# A minibinder for a Leuconostoc universal stress protein

The binder covers a surface of this universal stress protein built from a C-terminal strand, parts of two helices and nearby loops, including the N-terminus. The patch mixes exposed backbone, hydrophobic side chains and charges of both signs.

Target sequence: MAYKNILVAIDGSDVSNVLIKKAVEFAPQAHLDILTVVDTRSGGYFGTVVMNDDIIYQMEQDAEKVINKAYEYAKSLGHDNTDVHVRFGSPKQVIAREFPKDHNSDLIVVGKTGLSPLQRVMAGTVPAFVIQVADMDVLVMR

Starting 70-residue binder: MIKRKYKSPSGKRYTLYVSFRDGLVHGKLKEDEGEDVAEFNSPLPDEDSEEEILKAAKRFIRRLELEEIQ

Here is the predicted structure of the unmutated complex.
Amino acid sequence: MAYKNILVAIDGSDVSNVLIKKAVEFAPQAHLDILTVVDTRSGGYFGTVVMNDDIIYQMEQDAEKVINKAYEYAKSLGHDNTDVHVRFGSPKQVIAREFPKDHNSDLIVVGKTGLSPLQRVMAGTVPAFVIQVADMDVLVMR
Amino acid sequence: MIKRKYKSPSGKRYTLYVSFRDGLVHGKLKEDEGEDVAEFNSPLPDEDSEEEILKAAKRFIRRLELEEIQ
Repeated sequence: MAYKNILVAIDGSDVSNVLIKKAVEFAPQAHLDILTVVDTRSGGYFGTVVMNDDIIYQMEQDAEKVINKAYEYAKSLGHDNTDVHVRFGSPKQVIAREFPKDHNSDLIVVGKTGLSPLQRVMAGTVPAFVIQVADMDVLVMR
Repeated sequence: MIKRKYKSPSGKRYTLYVSFRDGLVHGKLKEDEGEDVAEFNSPLPDEDSEEEILKAAKRFIRRLELEEIQ
């Protein structure tokens, strides 16, 4: 049985369109949930960002731009069965556990990199964590 | 190690390499005429026999809607 509900987790980097294109290529009949997670539990790079209402609003606006571009790209590939989502919280937990449970995802698609080099000192932790803890198949693109 | 060749509906050709590691069925799907590499990991809930690993790999491939070629 083909994949039915695919979570494509993006961050707006150059890889985001590659993830969408491959999901459409490998599972053209699937419903795509394209997700970006705004990490509100870090203060930016090691807490140097002041988290006030203006900063939070800008983060939300930036996330909306990311998912809107992703939606338009999926439409340009002819894939209309697509929803887009912004979530706030821990990227690891939302991508690996919370979103797939709420949306019955049977495939999670992530990029191998897509965080800043400083956040990658946390061991490229989002893709590795998703592979180790997710209950469904995980596809990692480079 | 399992090695198989596949074609997407768009006609792109892929080579799949399947192995088992860290409690997961690991697949590496390399586009033959490009640089793209897709790596998948499929959980094996309570079985690590060679037979069950092969079944999991075949199940994954059928879900990607790829056509096996020679």

All structures and outcomes described here are computed predictions that have not been checked by experiment.

At the start, the binder's fourth strand pairs with the target backbone at Val138, Val140 and Arg142. Its other strands face target Lys22, Glu25 and Phe26, while its helix meets the target's N-terminus. Each step mutates the current lead, initially this starting design, and is compared with it.

## L66F

L66F, in the loop after the binder's helix, ranks worse. Both leucine and phenylalanine rest against target Phe26. Binder Pro9, Ala38 and Glu65 gain contacts, but Ala38 leaves target Leu139 and binder Glu31 loses its salt bridge to target Lys22. These losses may outweigh the gains.

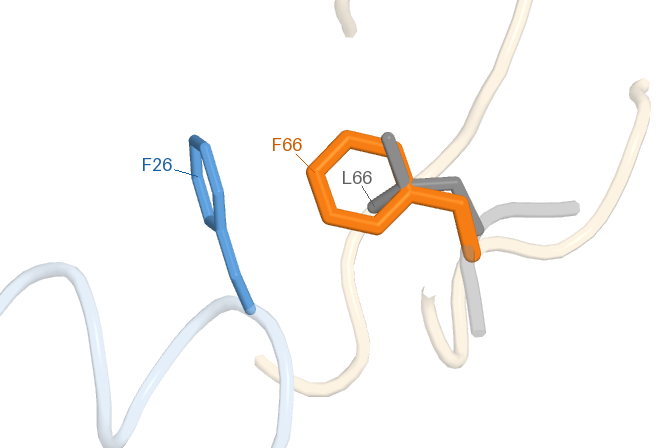
L66F beside target Phe26, with the old side chain gray, the new one orange and target residues blue. These views use one predicted model apiece and draw its polar contacts as dashes; the discussion ignores those that don't recur across predictions.

## S10A+L29I+E39Q+E65K

S10A+L29I+E39Q+E65K scores far below the current lead, and the binder cannot be placed reliably. Originally, its loop residues Ser10 and Glu65 lie by target Glu25 and Ala2, Leu29 in the third strand meets target Phe26, and Glu39 in the fourth pairs with target Val140. This step cannot separate their effects.

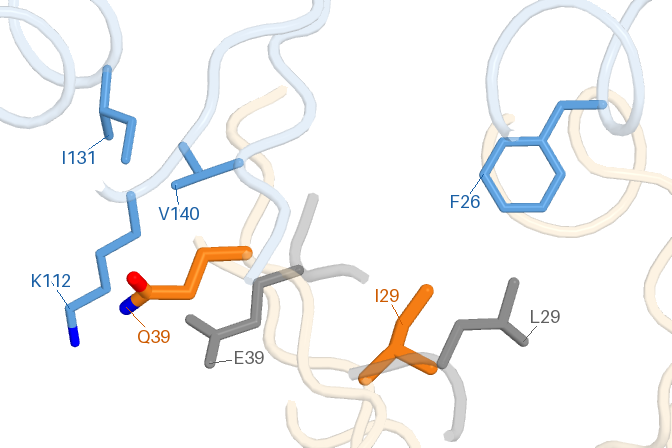
E39Q and L29I with target Phe26, Lys112, Ile131 and Val140.

## E65N

E65N is predicted to impair binding severely. The binder's loop glutamate lies against target Ala2. Asparagine is shorter and neutral, but the variant's position is too uncertain to show which difference matters.

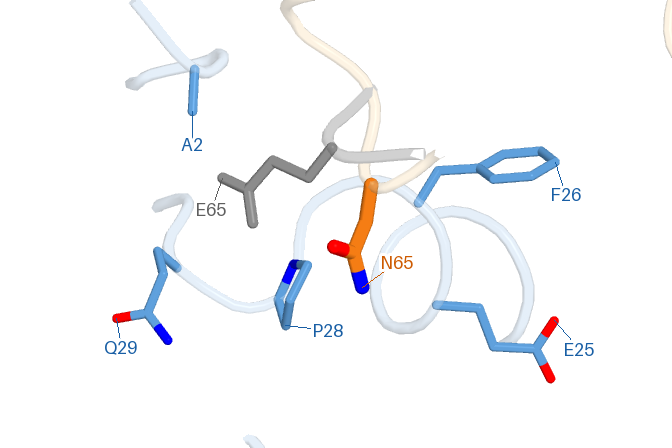
E65N near target Ala2, Glu25, Phe26, Pro28 and Gln29.

## F60L+R63D+E65Y+L66V

Combining F60L+R63D+E65Y+L66V, in the binder's helix and the following loop, ranks far worse and leaves the docking unresolved. The original residues cover the target's N-terminus and Phe26. Binder Arg63 hydrogen-bonds to the backbone of target Met1 and Tyr3 and forms a salt bridge with target Asp106. Aspartate could repel that partner, although no mutation is isolated here.

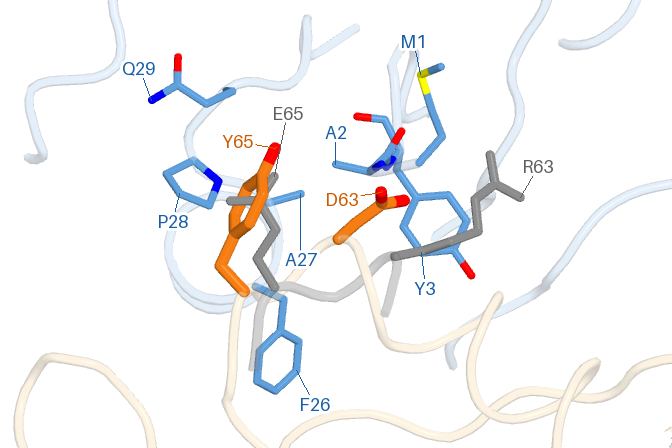
R63D and E65Y laid onto the earlier pose, near target Met1, Ala2, Tyr3 and Phe26.

## P43K

With P43K, in the binder's fourth strand, the design scores far below the current lead. Proline only grazes target Asp135, Met136 and Asp137. Lysine would seem to suit these acidic neighbors, yet no dependable complex emerges, and the contacts offer no explanation.

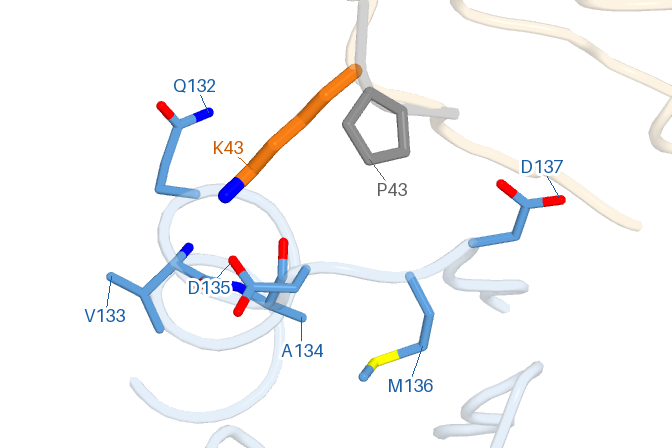
P43K laid onto the earlier pose, beside target residues Gln132 to Asp137.

## Y6F

Y6F, in the binder's first strand, is predicted to bind far more weakly. Neither residue touches the target consistently. Binder Tyr14 and Glu31 both lose their bonds to target Lys22, even as binder Lys12 moves away from the like charge of target Lys21. The missing hydroxyl may help position the binder's sheet.

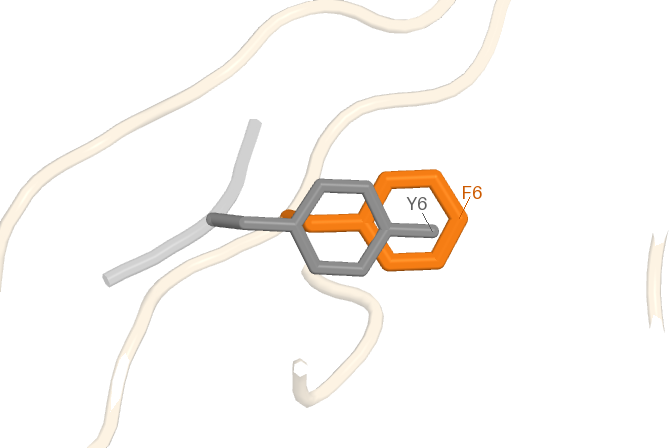
Y6F, with no target residue close enough to draw.

## K12G+E39S+F40Y+P43A

The combination K12G+E39S+F40Y+P43A ranks far worse, with no trustworthy placement. Glycine removes the salt bridge from binder Lys12, in the second strand, to target Glu25. The other mutations alter the pairing strand, where binder Phe40 contacts target Leu139. Any of them could contribute.

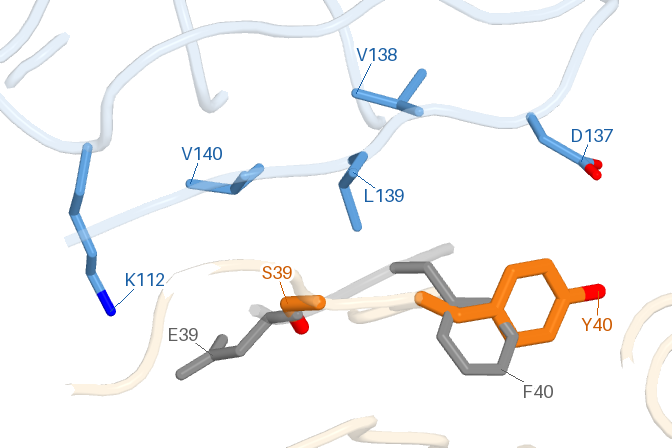
E39S and F40Y laid onto the earlier pose, near target Lys112 and Asp137 to Val140.

## N41V

N41V is predicted to impair binding greatly. In the binder's fourth strand, Asn41 leans on target Ile131 and pairs with the backbone of target Val138. Valine generally suits strands and hydrophobic neighbors, but this variant docks too uncertainly to reveal a cause.

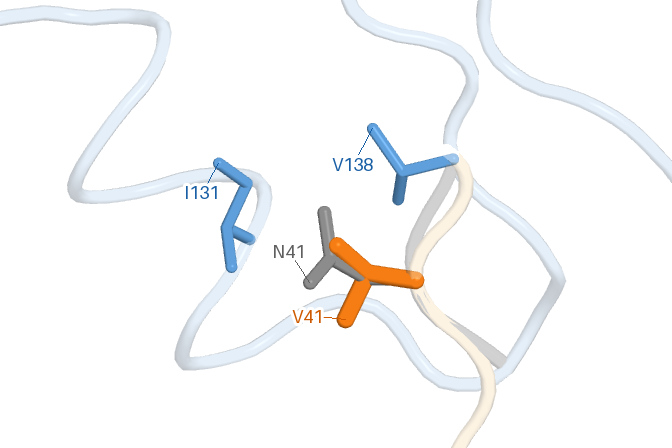
N41V beside target Ile131 and Val138.

## E39Q

E39Q alone scores far below the current lead and leaves the binding mode uncertain. Binder Glu39 pairs with target Val140 through its backbone, which glutamine could also do, so that contact does not explain the drop. This mutation may have been enough to undermine the earlier combination containing it.

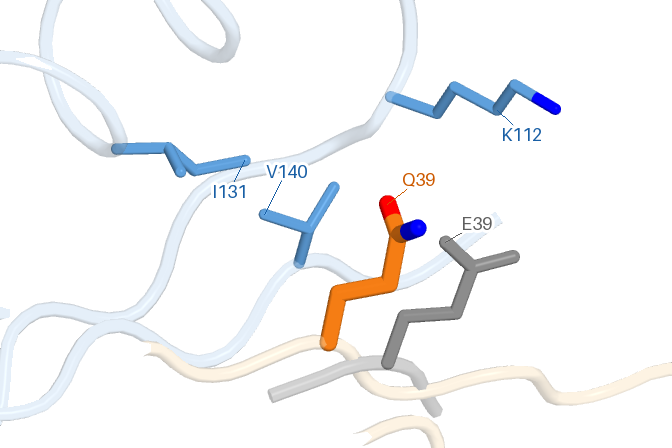
E39Q near target Lys112, Ile131 and Val140.

## P9L+N41Y+P43K+L66F

Together, P9L+N41Y+P43K+L66F are predicted to improve binding, and the variant becomes the current lead. In a binder loop, Leu9 reaches target Pro28, whereas proline only brushed target Glu25. Binder Tyr41 keeps the backbone pairing and spreads across target Ile131 and Val140. Binder Lys43 hydrogen-bonds to the backbone of target Gln132, Val133 and Ala134, apparently capping a helix end, and forms a salt bridge with target Asp135.

Binder Phe66 stays on target Phe26, joined by binder Ala38 and Phe40, while binder Tyr14 loses its hydrogen bonds. P43K and L66F each ranked worse alone, so their effects appear to depend on context, and no single mutation can take the credit.

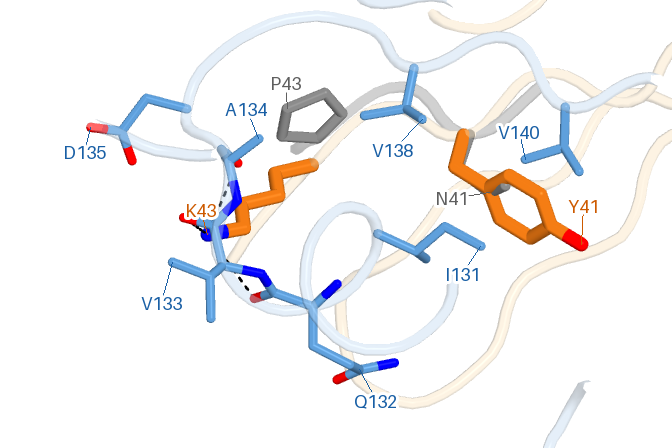
N41Y and P43K with target Ile131 to Asp135, Val138 and Val140.

## D36K+Y41I+S42V+F60L

D36K+Y41I+S42V+F60L ranks about level with the current lead and is not kept. The binder's loop loses its salt bridge from Asp36 to target Lys22. In the pairing strand, Ile41 contacts target Ile131 and Val138, and Val42 replaces a hydrogen bond to target Asp137 with simple contact. Leu60 in the binder's helix skims target Tyr3. Gains and losses may cancel.

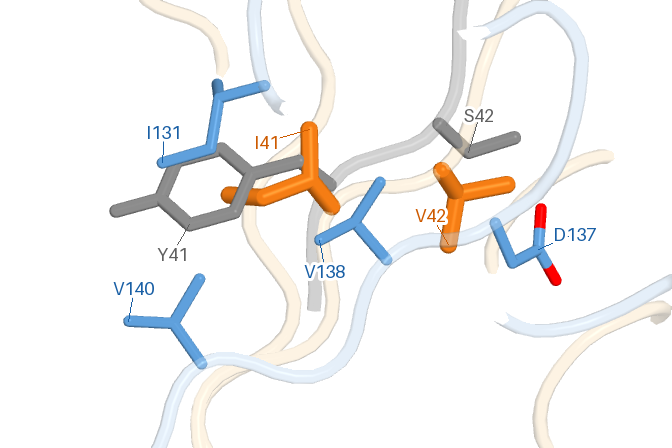
Y41I and S42V with target Ile131, Asp137, Val138 and Val140.

## F60V

With F60V, in the binder's helix, the design is predicted to bind far more tightly and becomes the current lead. Both side chains only graze target Tyr3 and Asp137. Binder Tyr14 regains its hydrogen bond to target Lys22, while binder Phe40 loses hydrophobic contacts and binder Lys43 its salt bridge. These contacts hardly explain so large a gain; a smaller side chain may let the helix settle better.

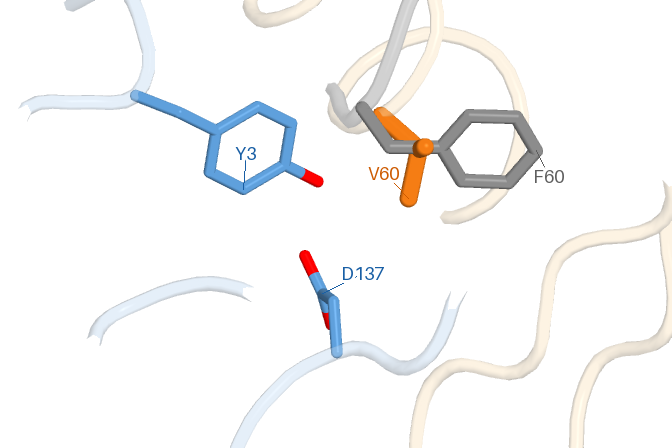
F60V near target Tyr3 and Asp137.

## A38F

A38F, in the binder's pairing strand, leaves the ranking essentially unchanged and is set aside. Alanine touches target Phe26, and the ring also reaches target Leu139 and Met141. Binder Tyr14 loses its contacts with target Lys22 and Phe26, perhaps offsetting the added burial.

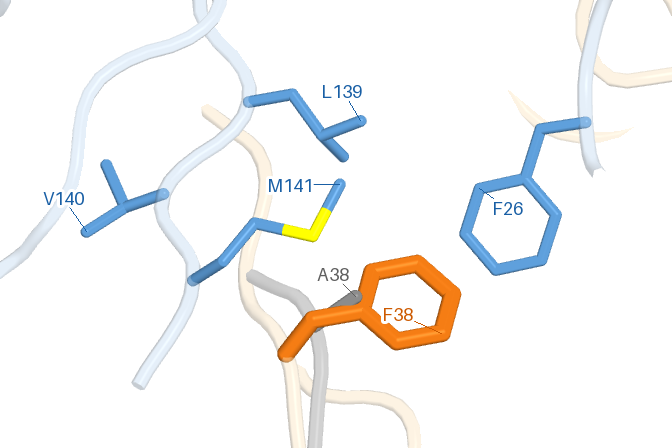
A38F with target Phe26, Leu139, Val140 and Met141.

## K12R

K12R scores about the same as the current lead, which stays. From the binder's second strand, either residue forms a salt bridge with target Glu25 while sitting near the like charge of target Lys22. Arginine appears to do the same job, although binder Tyr14 and Leu64 lose contacts.

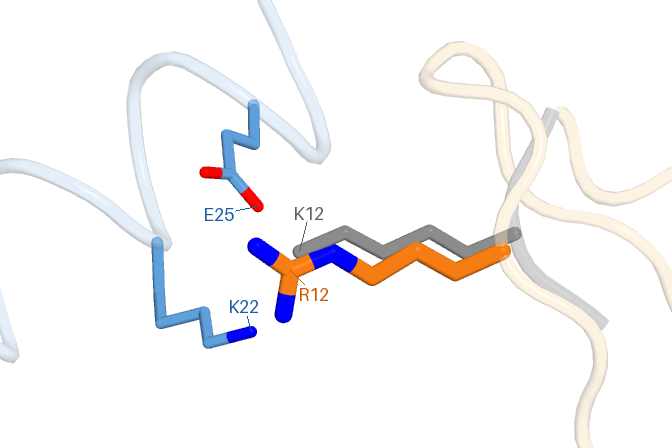
K12R beside target Lys22 and Glu25.

## E39T

E39T makes no appreciable difference to predicted binding and is not adopted. Threonine gives up the salt bridge that binder Glu39 makes with target Lys112 in this lead, but keeps the backbone bond to target Val140. Binder Val37 gains a backbone bond to target Arg142, and binder Tyr14 loses its bond to target Lys22. The salt bridge seems dispensable here.

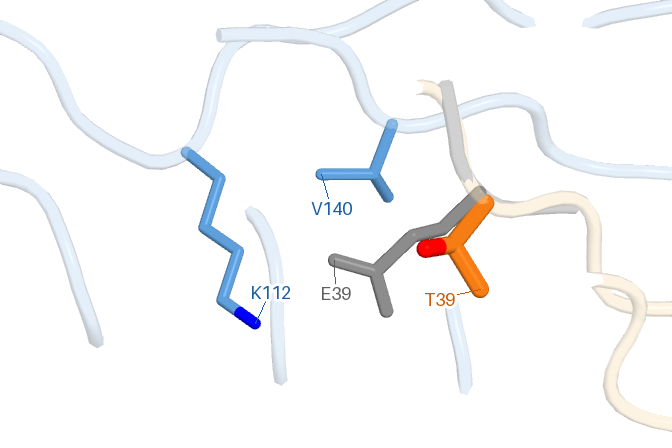
E39T near target Lys112 and Val140.

## I61M

I61M, in the binder's helix, scores above the current lead and replaces it. Neither residue makes lasting contact with the target, so the interface does not explain the gain. Unbranched methionine may suit the helix or the binder's interior better.

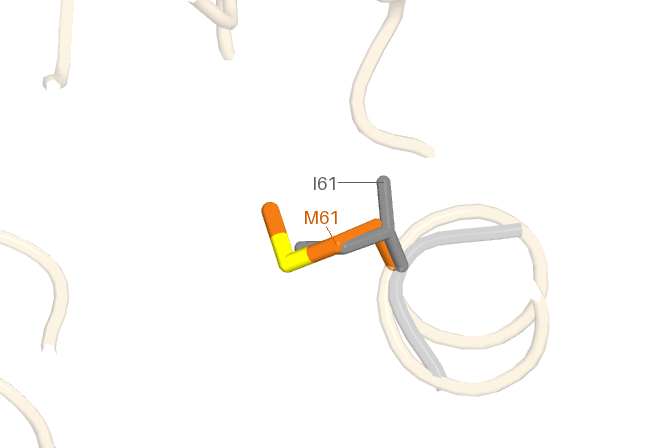
I61M, with no target residue close enough to draw.

## Y14L

Y14L, in the binder's second strand, is predicted to impair binding and is dropped. Tyrosine lightly touches target Lys22 and Phe26, whereas leucine holds no contact. Binder Val37 reaches target Phe26, but binder Ser10 and Asp36 lose their bonds to target Glu25 and Lys22. The ring may support these neighboring polar contacts.

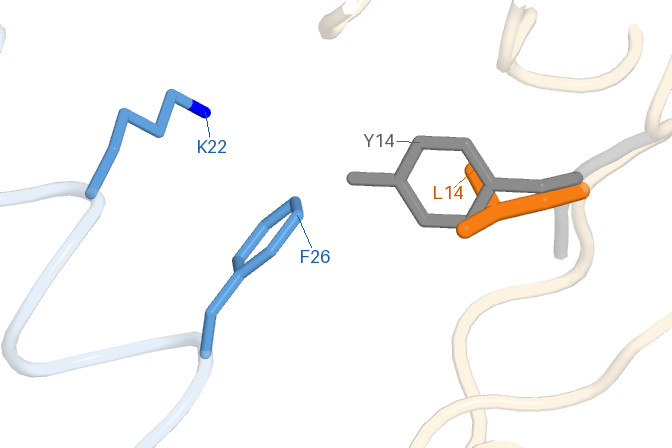
Y14L near target Lys22 and Phe26.

## E39D

E39D ranks on a par with the current lead and is not retained. The binder's shorter acid trades a salt bridge with target Lys112 for one with target Arg142, while still pairing with target Val140. The exchange appears even.

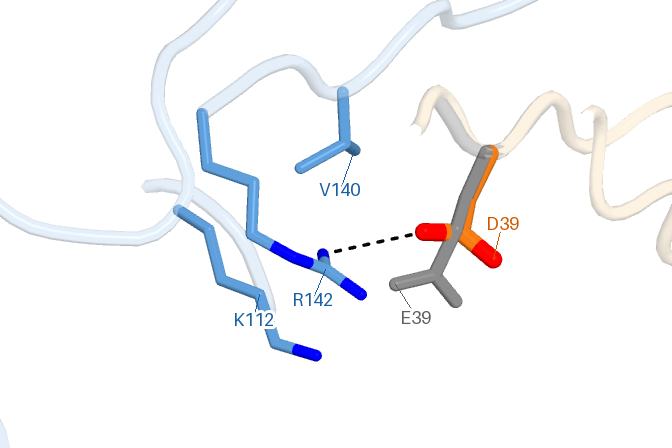
E39D with target Lys112, Val140 and Arg142.

## What this target wants from a binder

The best design carries P9L+N41Y+P43K+F60V+I61M+L66F. It ranks far above the start, and its interface is predicted with confidence.

Final sequence: MIKRKYKSLSGKRYTLYVSFRDGLVHGKLKEDEGEDVAEFYSKLPDEDSEEEILKAAKRVMRRLEFEEIQ

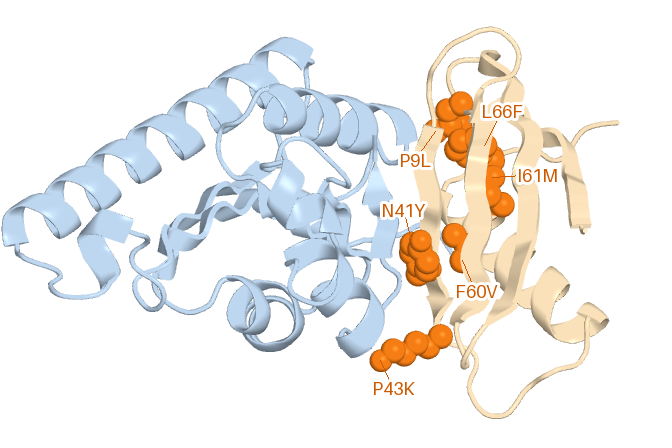
The final complex, with the target pale blue, the binder pale orange and side chains that differ from the start as orange spheres.

The predictions favor a binder strand whose positions 39 and 41 pair with the backbone of target Val140 and Val138. A large hydrophobic side chain at 41 covers target Ile131, and lysine at 43 bonds to the target backbone from Gln132 to Ala134. These arrive together with binder Leu9 on target Pro28 and binder Phe66 on target Phe26, and are best treated as a set. In the later leads, binder position 39 accepts glutamate, aspartate or threonine.

Around this strand, the favored design places a positive charge at 12 for target Glu25, an acid at 36 for target Lys22, and arginine at 63 for the target's N-terminus and Asp106, although the need for these charges is not tested in isolation. Within the binder's helix, the predictions prefer valine to phenylalanine at 60 and methionine to isoleucine at 61.

They disfavor Y6F and Y14L, as well as E39Q, N41V, P43K, E65N or L66F made alone in the starting design. Extra bulk at binder position 38 brings no predicted benefit despite covering more of the target.